# Reviewing a minibinder against a scallop fatty acid-binding protein

The target is a fatty acid-binding protein from the scallop family, Pectinidae, and the binder is a 69-residue minibinder.

Target sequence: MVEQFLNKWKADITSYSNFDEVMDAMQLEPMARQVFKEKAGTLEYQLDGDTWTALAGVEGLGVRKYVYKLGEEIEGIGLDGVPLKTTSILDGEALIENSTSQKTGIPITITRRVKGDILECTLLVDKKGVQMTYNMTKM

Starting binder: QKLSKDKLKLVKFVFRFMREAFFDDDDDDDDDDDEKLRRMVESTVKYLMSNGIPEEQARKVISELLKQQ

Backbone model:
Amino acid sequence: MVEQFLNKWKADITSYSNFDEVMDAMQLEPMARQVFKEKAGTLEYQLDGDTWTALAGVEGLGVRKYVYKLGEEIEGIGLDGVPLKTTSILDGEALIENSTSQKTGIPITITRRVKGDILECTLLVDKKGVQMTYNMTKM
Amino acid sequence: QKLSKDKLKLVKFVFRFMREAFFDDDDDDDDDDDEKLRRMVESTVKYLMSNGIPEEQARKVISELLKQQ
């Protein structure tokens, strides 16, 4: 069940829907928007017992390491340099990440589902009802 | 000679990203901070050059950012 997530994933930047609208809703800094639109995000999940590791990054820039348990809120620095509070849960086939920006207070939910070699992702800006979809491919 | 405002913003973004990647505070390895700093600077310069920013100007801005810490 969770084993299907335990891979290295690379965003297909051509698969983005609604990117600009979501960036506006999130109030992301202009340079972060440009980098995220032009460079593929990367994501690797590892699991040891009940401890998850997420290696999230941007192509060419490397990764940041996040270590957590499902249901546990952690504090971290997002890829745009902004502090976040994040909780991750598993709901059926979906891995769900709830994050709130400590700069803006804006909450987002990222839902990820594995379909073969594709990790299907939806990013919802919770209070504004604006969302984007994108795919990541298995590396 | 002078970086555009957009390129300066890119330098600042990449510098901040690399700093977080190299100076993870739960890192317990033997690398000293001076060597980590040198590797961070070189990685930042490499990335910026691949994005069309001249090496000399990248290093100048990075040096200024390091002073502001």

The site on the target includes a helical stretch (M31, A32, Q34, V35, F36) and the loop residue K39. Beside these, a loop from E59 to V63 links the strand residues G57 and V58 to R64. Strand residue I77 and loop residues L79 and D80 complete the surface.

The starting binder meets this site mostly with its first helix, using L10, F13, V14, F17, M18 and E20, while Y47 joins in from the second. Each step mutates the incumbent, the best design so far, and is judged against it. All structures and effects come from comparing predicted complexes, and none has been measured.

## Step 1: D6L

D6L is predicted to be harmless, leaving the modelled interface about level. On the binder's first helix, D6 only grazes target M31, whereas leucine packs against it. Leucine is a natural partner for methionine, but the added contact brings no evident gain, and D6 stays.

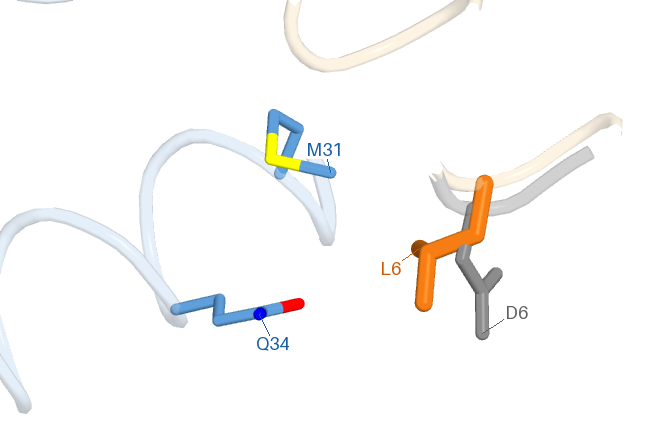
D6L near target M31 and Q34, with the old side chain in gray, the new one in orange and target residues in blue. In every panel, a dashed line is a polar contact in that particular model; only those that persist from model to model count as bonds in the text.

## Step 2: L10F+F17M

With L10F+F17M, the modelled interface deteriorates. In the incumbent, binder L10 rests on target M31, and binder F17 lies against target V58, L61, G62 and L79. The variant cannot be placed reliably, so its contacts are unknown. Extra bulk at 10 or the loss of a rigid ring at 17 could be responsible, and neither mutation is kept.

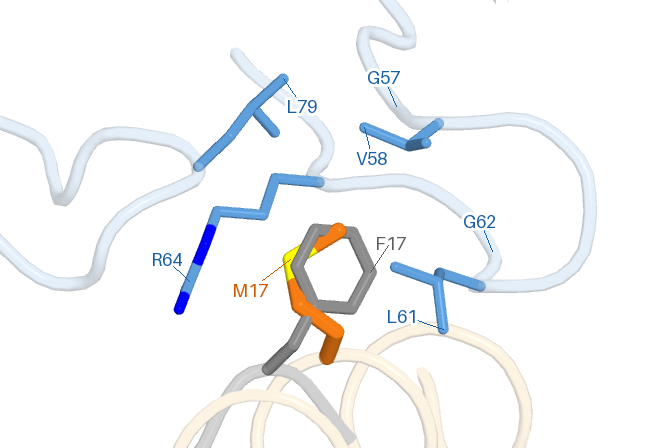
F17M, with target G57, V58, L61, G62, R64 and L79.

## Step 3: A21V

The modelled interface improves greatly with A21V. Alanine at this first-helix position just brushes target V63, while valine reaches target L61, G62 and V63, all lightly. Binder F17 also trades its contact with target G62 for one with R64. A branched nonpolar side chain may fill space beside the loop, although such faint contacts hardly explain the size of the gain. This design becomes the incumbent.

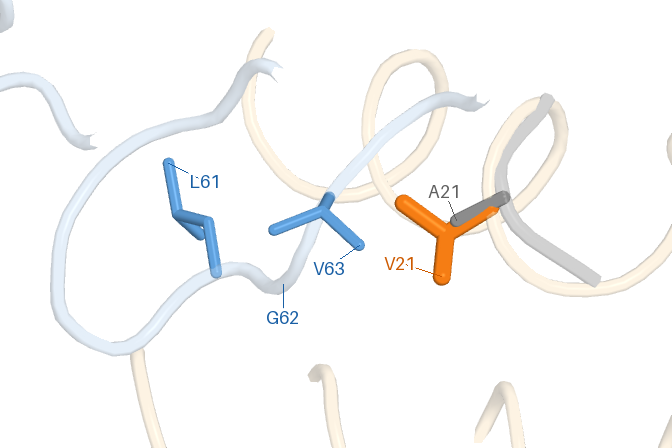
A21V beside target L61, G62 and V63.

## Step 4: Y47Q

Y47Q is predicted to be very harmful. Glutamine on the binder's second helix touches target G60 and L61 just as tyrosine does, and binder F17 regains target G62. The list of partners therefore does not explain the drop. A flat ring probably covers the exposed glycine backbone and neighbouring leucine better than a flexible polar chain can. Y47 is retained.

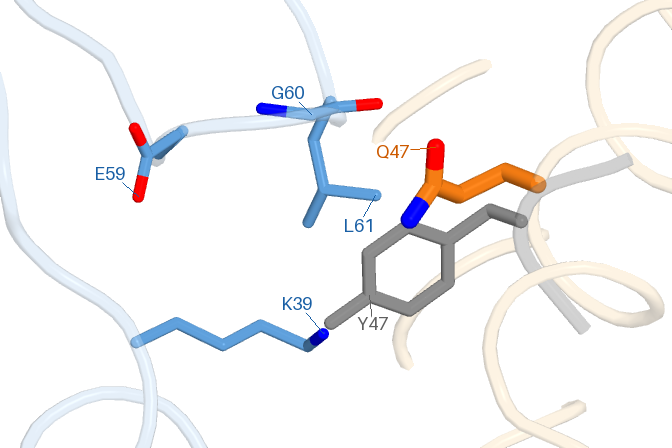
Y47Q, with target K39, E59, G60 and L61.

## Step 5: L10H+E20F

Under L10H+E20F the modelled interface deteriorates sharply, and the binder's placement becomes uncertain. Before the change, binder L10 lies on target M31 and binder E20 on target R64 and I77. Histidine brings polarity to a nonpolar contact, while phenylalanine removes a negative charge beside an arginine. Either could do damage, and the pair is dropped.

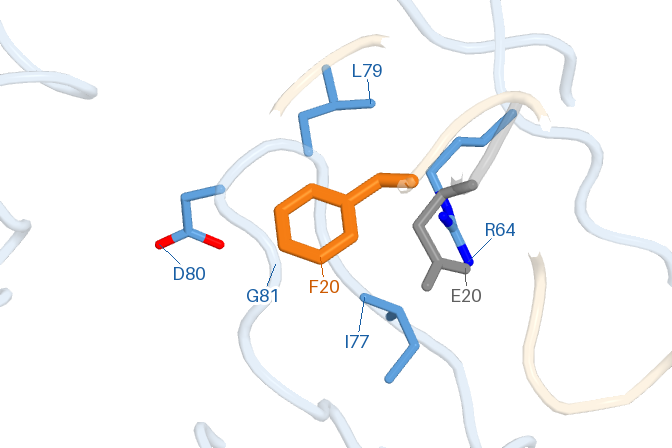
E20F, with target R64, I77, L79 and D80.

## Step 6: F17W

On its own, F17W is predicted to be harmful. Tryptophan keeps phenylalanine's contacts with target V58, L61 and L79, gives up R64, adds F36 and G57, and hydrogen-bonds to the L61 backbone. Elsewhere, binder K9 comes off target M31. The larger ring may disturb the seating of the helix, so that reaching more residues gives a poorer fit. F17 stays.

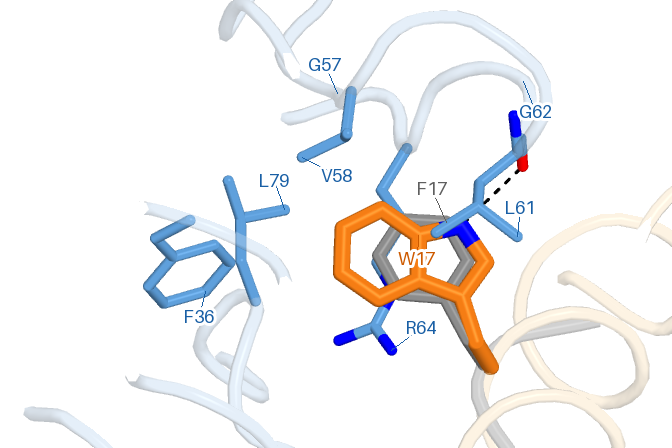
F17W among target F36, G57, V58, L61, G62, R64 and L79.

## Step 7: D6K+M18E

D6K+M18E is predicted to be helpful. Where binder D6 skims target M31, lysine forms a hydrogen bond with target Q34. Glutamate at 18 preserves methionine's packing on target L61 and adds a hydrogen bond to the G62 backbone. Binder V21 settles onto target G62, while binder K9 and V14 lose their packing on target M31 and L61, respectively.

Both new side chains combine a hydrocarbon stem with a polar tip, which plausibly suits the borders of a nonpolar patch. Their contributions cannot be separated, and both pass into the new incumbent.

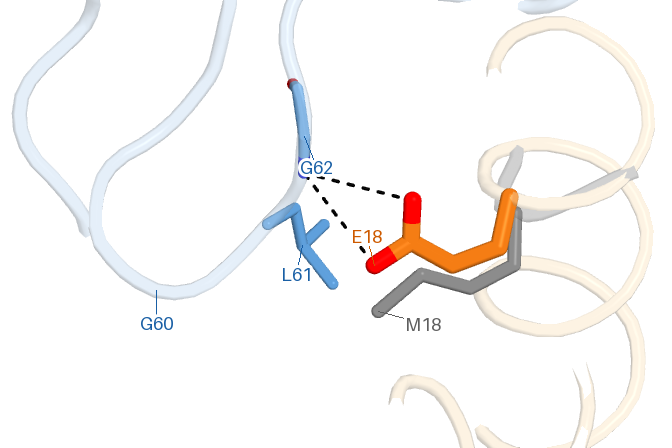
M18E beside target G60, L61 and G62.

## Step 8: Y47F

The modelled interface holds steady with Y47F. Binder Y47 now lies against target K39 as well as G60 and L61, and phenylalanine keeps the same partners. Set beside the glutamine result, this suggests that the ring matters and the hydroxyl is dispensable. The incumbent keeps its tyrosine.

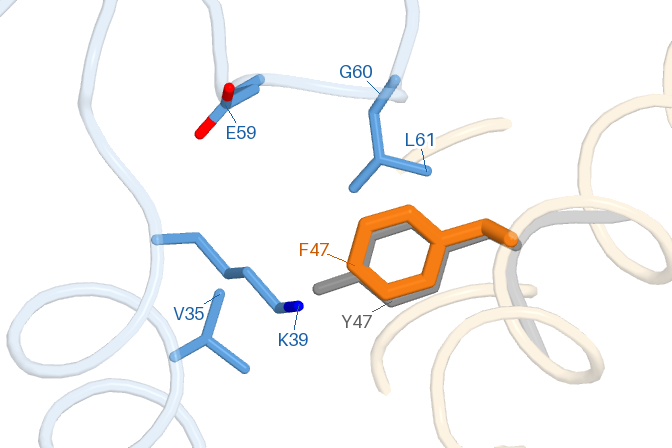
Y47F, with target V35, K39, E59, G60 and L61.

## Step 9: F17W+E18R

F17W+E18R makes the modelled interface deteriorate badly. Tryptophan leaves target V58, keeps L61 and L79, spreads over G57, G62, V63 and R64, and hydrogen-bonds to the L79 backbone. Arginine still packs on target L61, but bonds to the backbone of G60 and L61 instead of G62. Binder V14 returns to target L61, and binder E20 loses both target R64 and I77.

The new bonds may come at the cost of the earlier fit. Since tryptophan is already unfavorable in step 6, the arginine's share is unclear. Both are discarded.

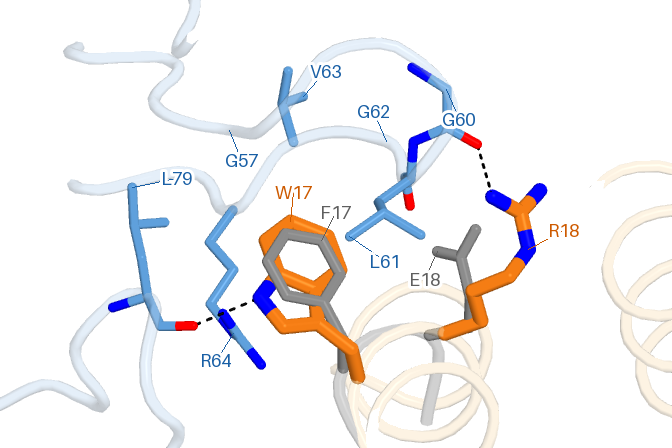
F17W+E18R, with target G57, G60, L61, G62, V63, R64 and L79.

## Step 10: K9M+F17V

The prediction for K9M+F17V is that it is harmful. Methionine at 9, like lysine, scarcely reaches target M31. Valine at 17 loses target V58, L61 and L79 and lies against D80 instead. Binder F13 picks up target E29 and D80, binder R16 forms a salt bridge with target E29, and binder E20 leaves target R64. Valine is probably too short for the nonpolar patch, though K9M may contribute. The incumbent stands.

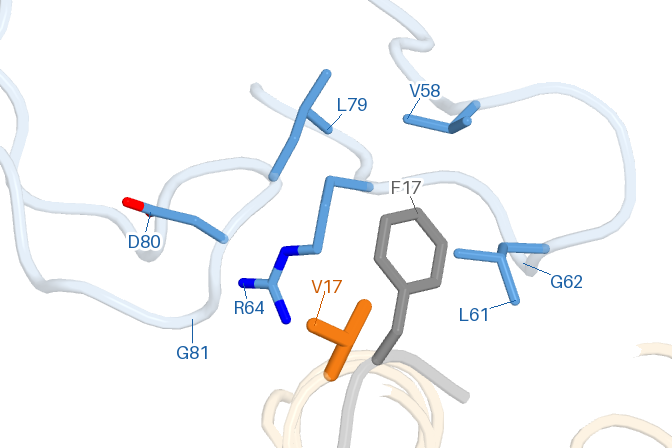
F17V, with target V58, L61, G62, R64, L79 and D80.

## Step 11: D25N+Y47F

D25N+Y47F is predicted to be harmless. Position 25, in a binder loop, has no stable target contact as either aspartate or asparagine, and F47 again matches tyrosine on target K39, G60 and L61. The hydrogen bond from binder K6 to target Q34 disappears at no clear cost, which suggests it is not essential. Neither mutation is carried forward.

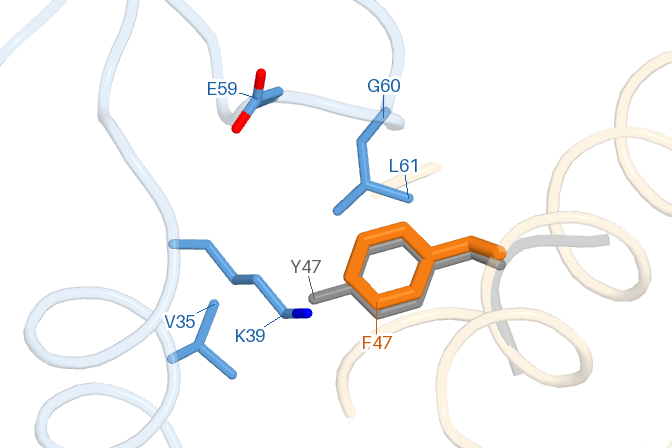
Y47F, with target V35, K39, E59, G60 and L61.

## Step 12: Y47L

When the mutation is Y47L, the modelled interface deteriorates. Leucine holds target L61 but lets go of K39 and G60, and the binder shifts. Binder L10 leaves target M31 and binder F17 leaves target V58. Binder K6 swaps its earlier bond to target Q34 for a backbone one and packs on Q34 and E38. Nonpolar character alone seems insufficient at 47, where the breadth of a ring may steady the pose. Y47 remains.

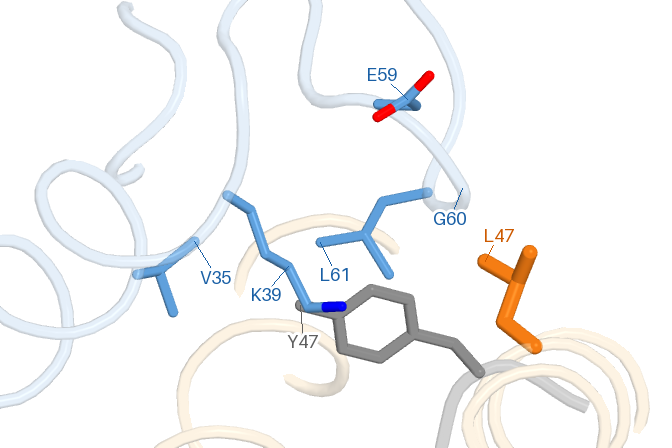
Y47L, with target V35, K39, E59, G60 and L61.

## Step 13: E20D

E20D leaves the modelled interface essentially unchanged. Binder E20 lies along target R64 and I77, whereas the shorter aspartate loses I77 but stays on R64 and forms a salt bridge with it. The gain and loss may offset each other. Either acid appears acceptable, and E20 is kept.

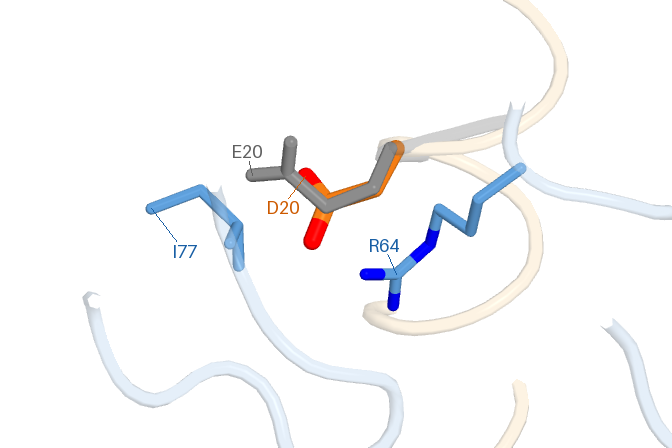
E20D beside target R64 and I77.

## Step 14: R16K

Exchanging one basic residue for another, R16K is predicted to be harmless. Although position 16 is on the binder's first helix, neither side chain engages the target consistently, which probably explains the tolerance. The incumbent is unchanged.

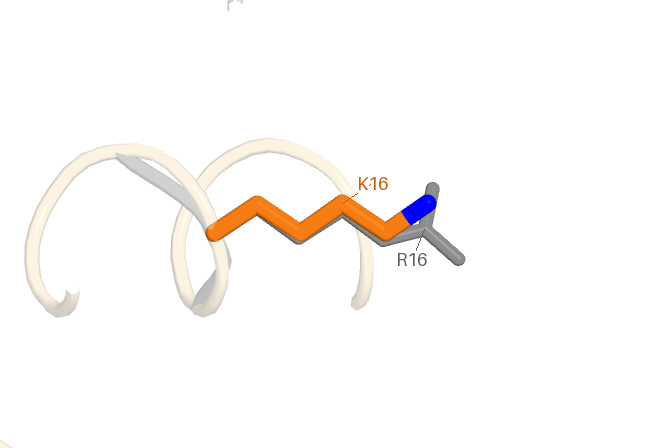
R16K, with no target residue close enough to be drawn.

## Step 15: F17E

F17E is predicted to be severely harmful. The phenylalanine it replaces sits against target V58, L61 and L79, and with glutamate no dependable pose emerges. A carboxylate would be costly to bury among those hydrocarbon side chains, and might also be repelled by nearby target D80. F17 is retained.

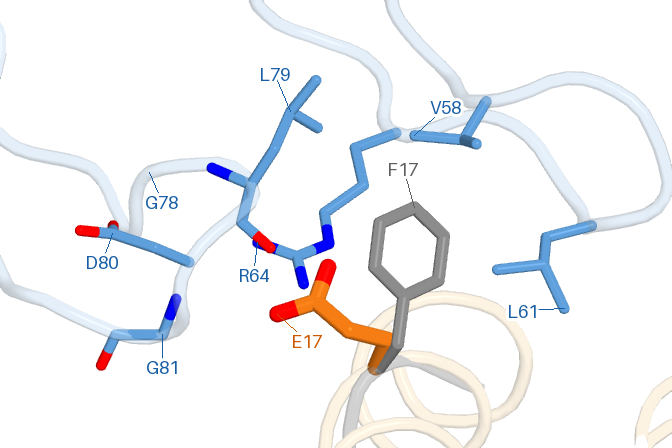
F17E laid onto the earlier design's pose, with target V58, L61, R64, L79 and D80.

## Step 16: K6I+K9F

A steep deterioration of the modelled interface follows K6I+K9F. Isoleucine at 6 replaces the hydrogen bond to target Q34 with packing on M31 and Q34. Phenylalanine at 9 covers target M31, A32 and V35, where lysine only brushes M31. Binder K5 gains target M31 and binder F17 gains target G62, but binder L10 loses M31 and binder F13 loses M31 and A32.

The new side chains seem to compete for surface that L10 and F13 already cover. Blame cannot be assigned to one alone, and both are dropped.

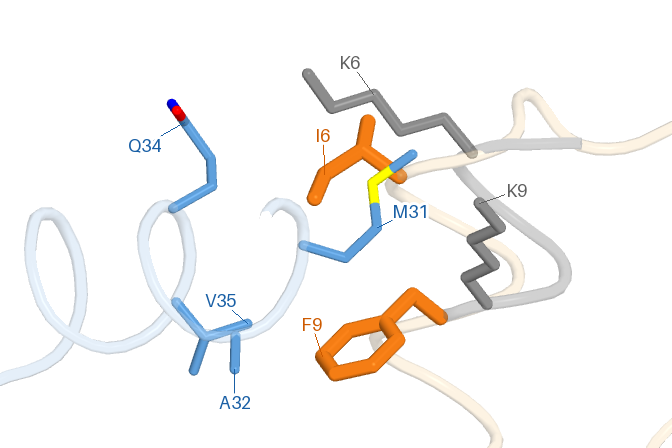
K6I+K9F against target M31, A32, Q34 and V35.

## Step 17: L10I

Conservative as it looks, L10I is predicted to be very harmful. Isoleucine still packs on target M31, and binder K6 loses its bond to target Q34. These contacts do not explain the drop, since that bond also vanishes harmlessly in step 11. Branching close to the backbone may alter the fit or suit the helix less well. L10 stays.

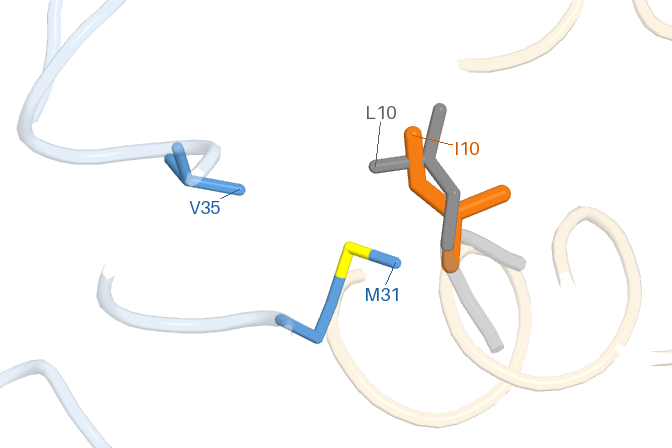
L10I beside target M31 and V35.

## Step 18: F13Y

With F13Y, the modelled interface deteriorates. Binder F13 packs on target M31, A32, V35 and F36. Tyrosine keeps M31, A32 and V35, loses F36 and hydrogen-bonds to the target L79 backbone, while the bond between binder K6 and target Q34 is lost. Accommodating the hydroxyl may pull the ring out of its nonpolar seat. F13 is kept.

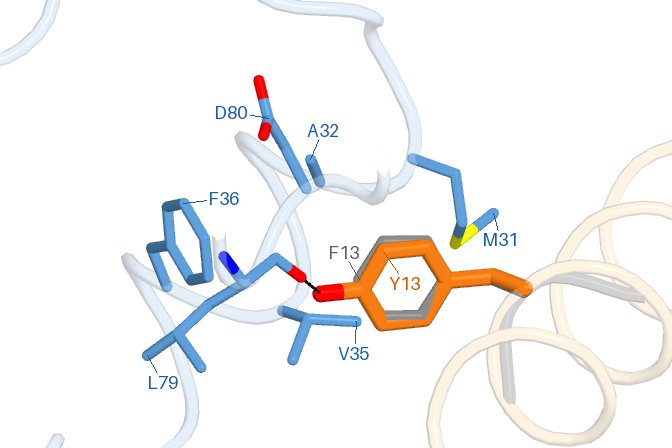
F13Y, with target M31, A32, V35, F36, L79 and D80.

## The final design: D6K+M18E+A21V

The best design is the incumbent from step 7. Its interface is confidently modelled and greatly improved over the start, with A21V giving the largest gain.

Final binder: QKLSKKKLKLVKFVFRFEREVFFDDDDDDDDDDDEKLRRMVESTVKYLMSNGIPEEQARKVISELLKQQ

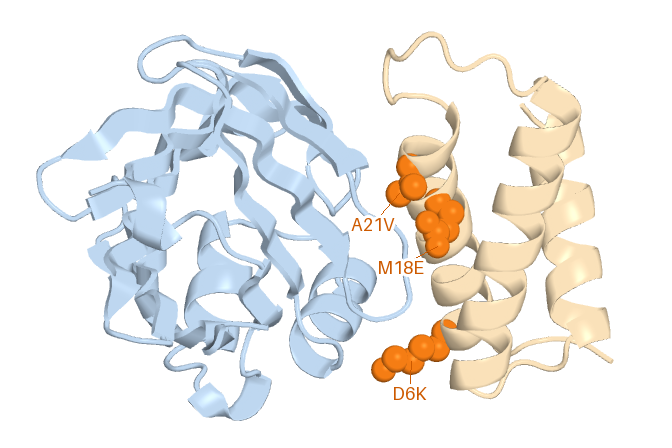
The final complex, with the target in pale blue, the binder in pale orange and side chains that differ from the start as orange spheres.

## What this target wants

The predictions favor a closely fitted nonpolar face on the binder's first helix: L10 on target M31, F13 on target M31, A32, V35 and F36, and F17 on target V58, L61 and L79. Valine is preferred to alanine at binder position 21, beside target G62 and V63. On the second helix, position 47 needs an aromatic ring, tyrosine or phenylalanine, over target K39, G60 and L61. Nearby binder N51 hydrogen-bonds to target K39, though its importance is untested.

Around this core, the predictions favor polar side chains. Binder K6 and E18, helpful as a pair, reach target Q34 and the G62 backbone, and either acid works at binder position 20 beside target R64. Binder positions 16 and 25 tolerate the conservative changes tried.

The modelled results argue against tryptophan or glutamate at binder position 17, isoleucine at 10, tyrosine at 13, and glutamine or leucine at 47. Shrinking position 17 and adding nonpolar bulk at 6 and 9 also look unfavorable, though these are tested only in pairs. Several variants gain contacts or hydrogen bonds and still fare worse, so a new interaction is best judged by whether the existing core stays seated.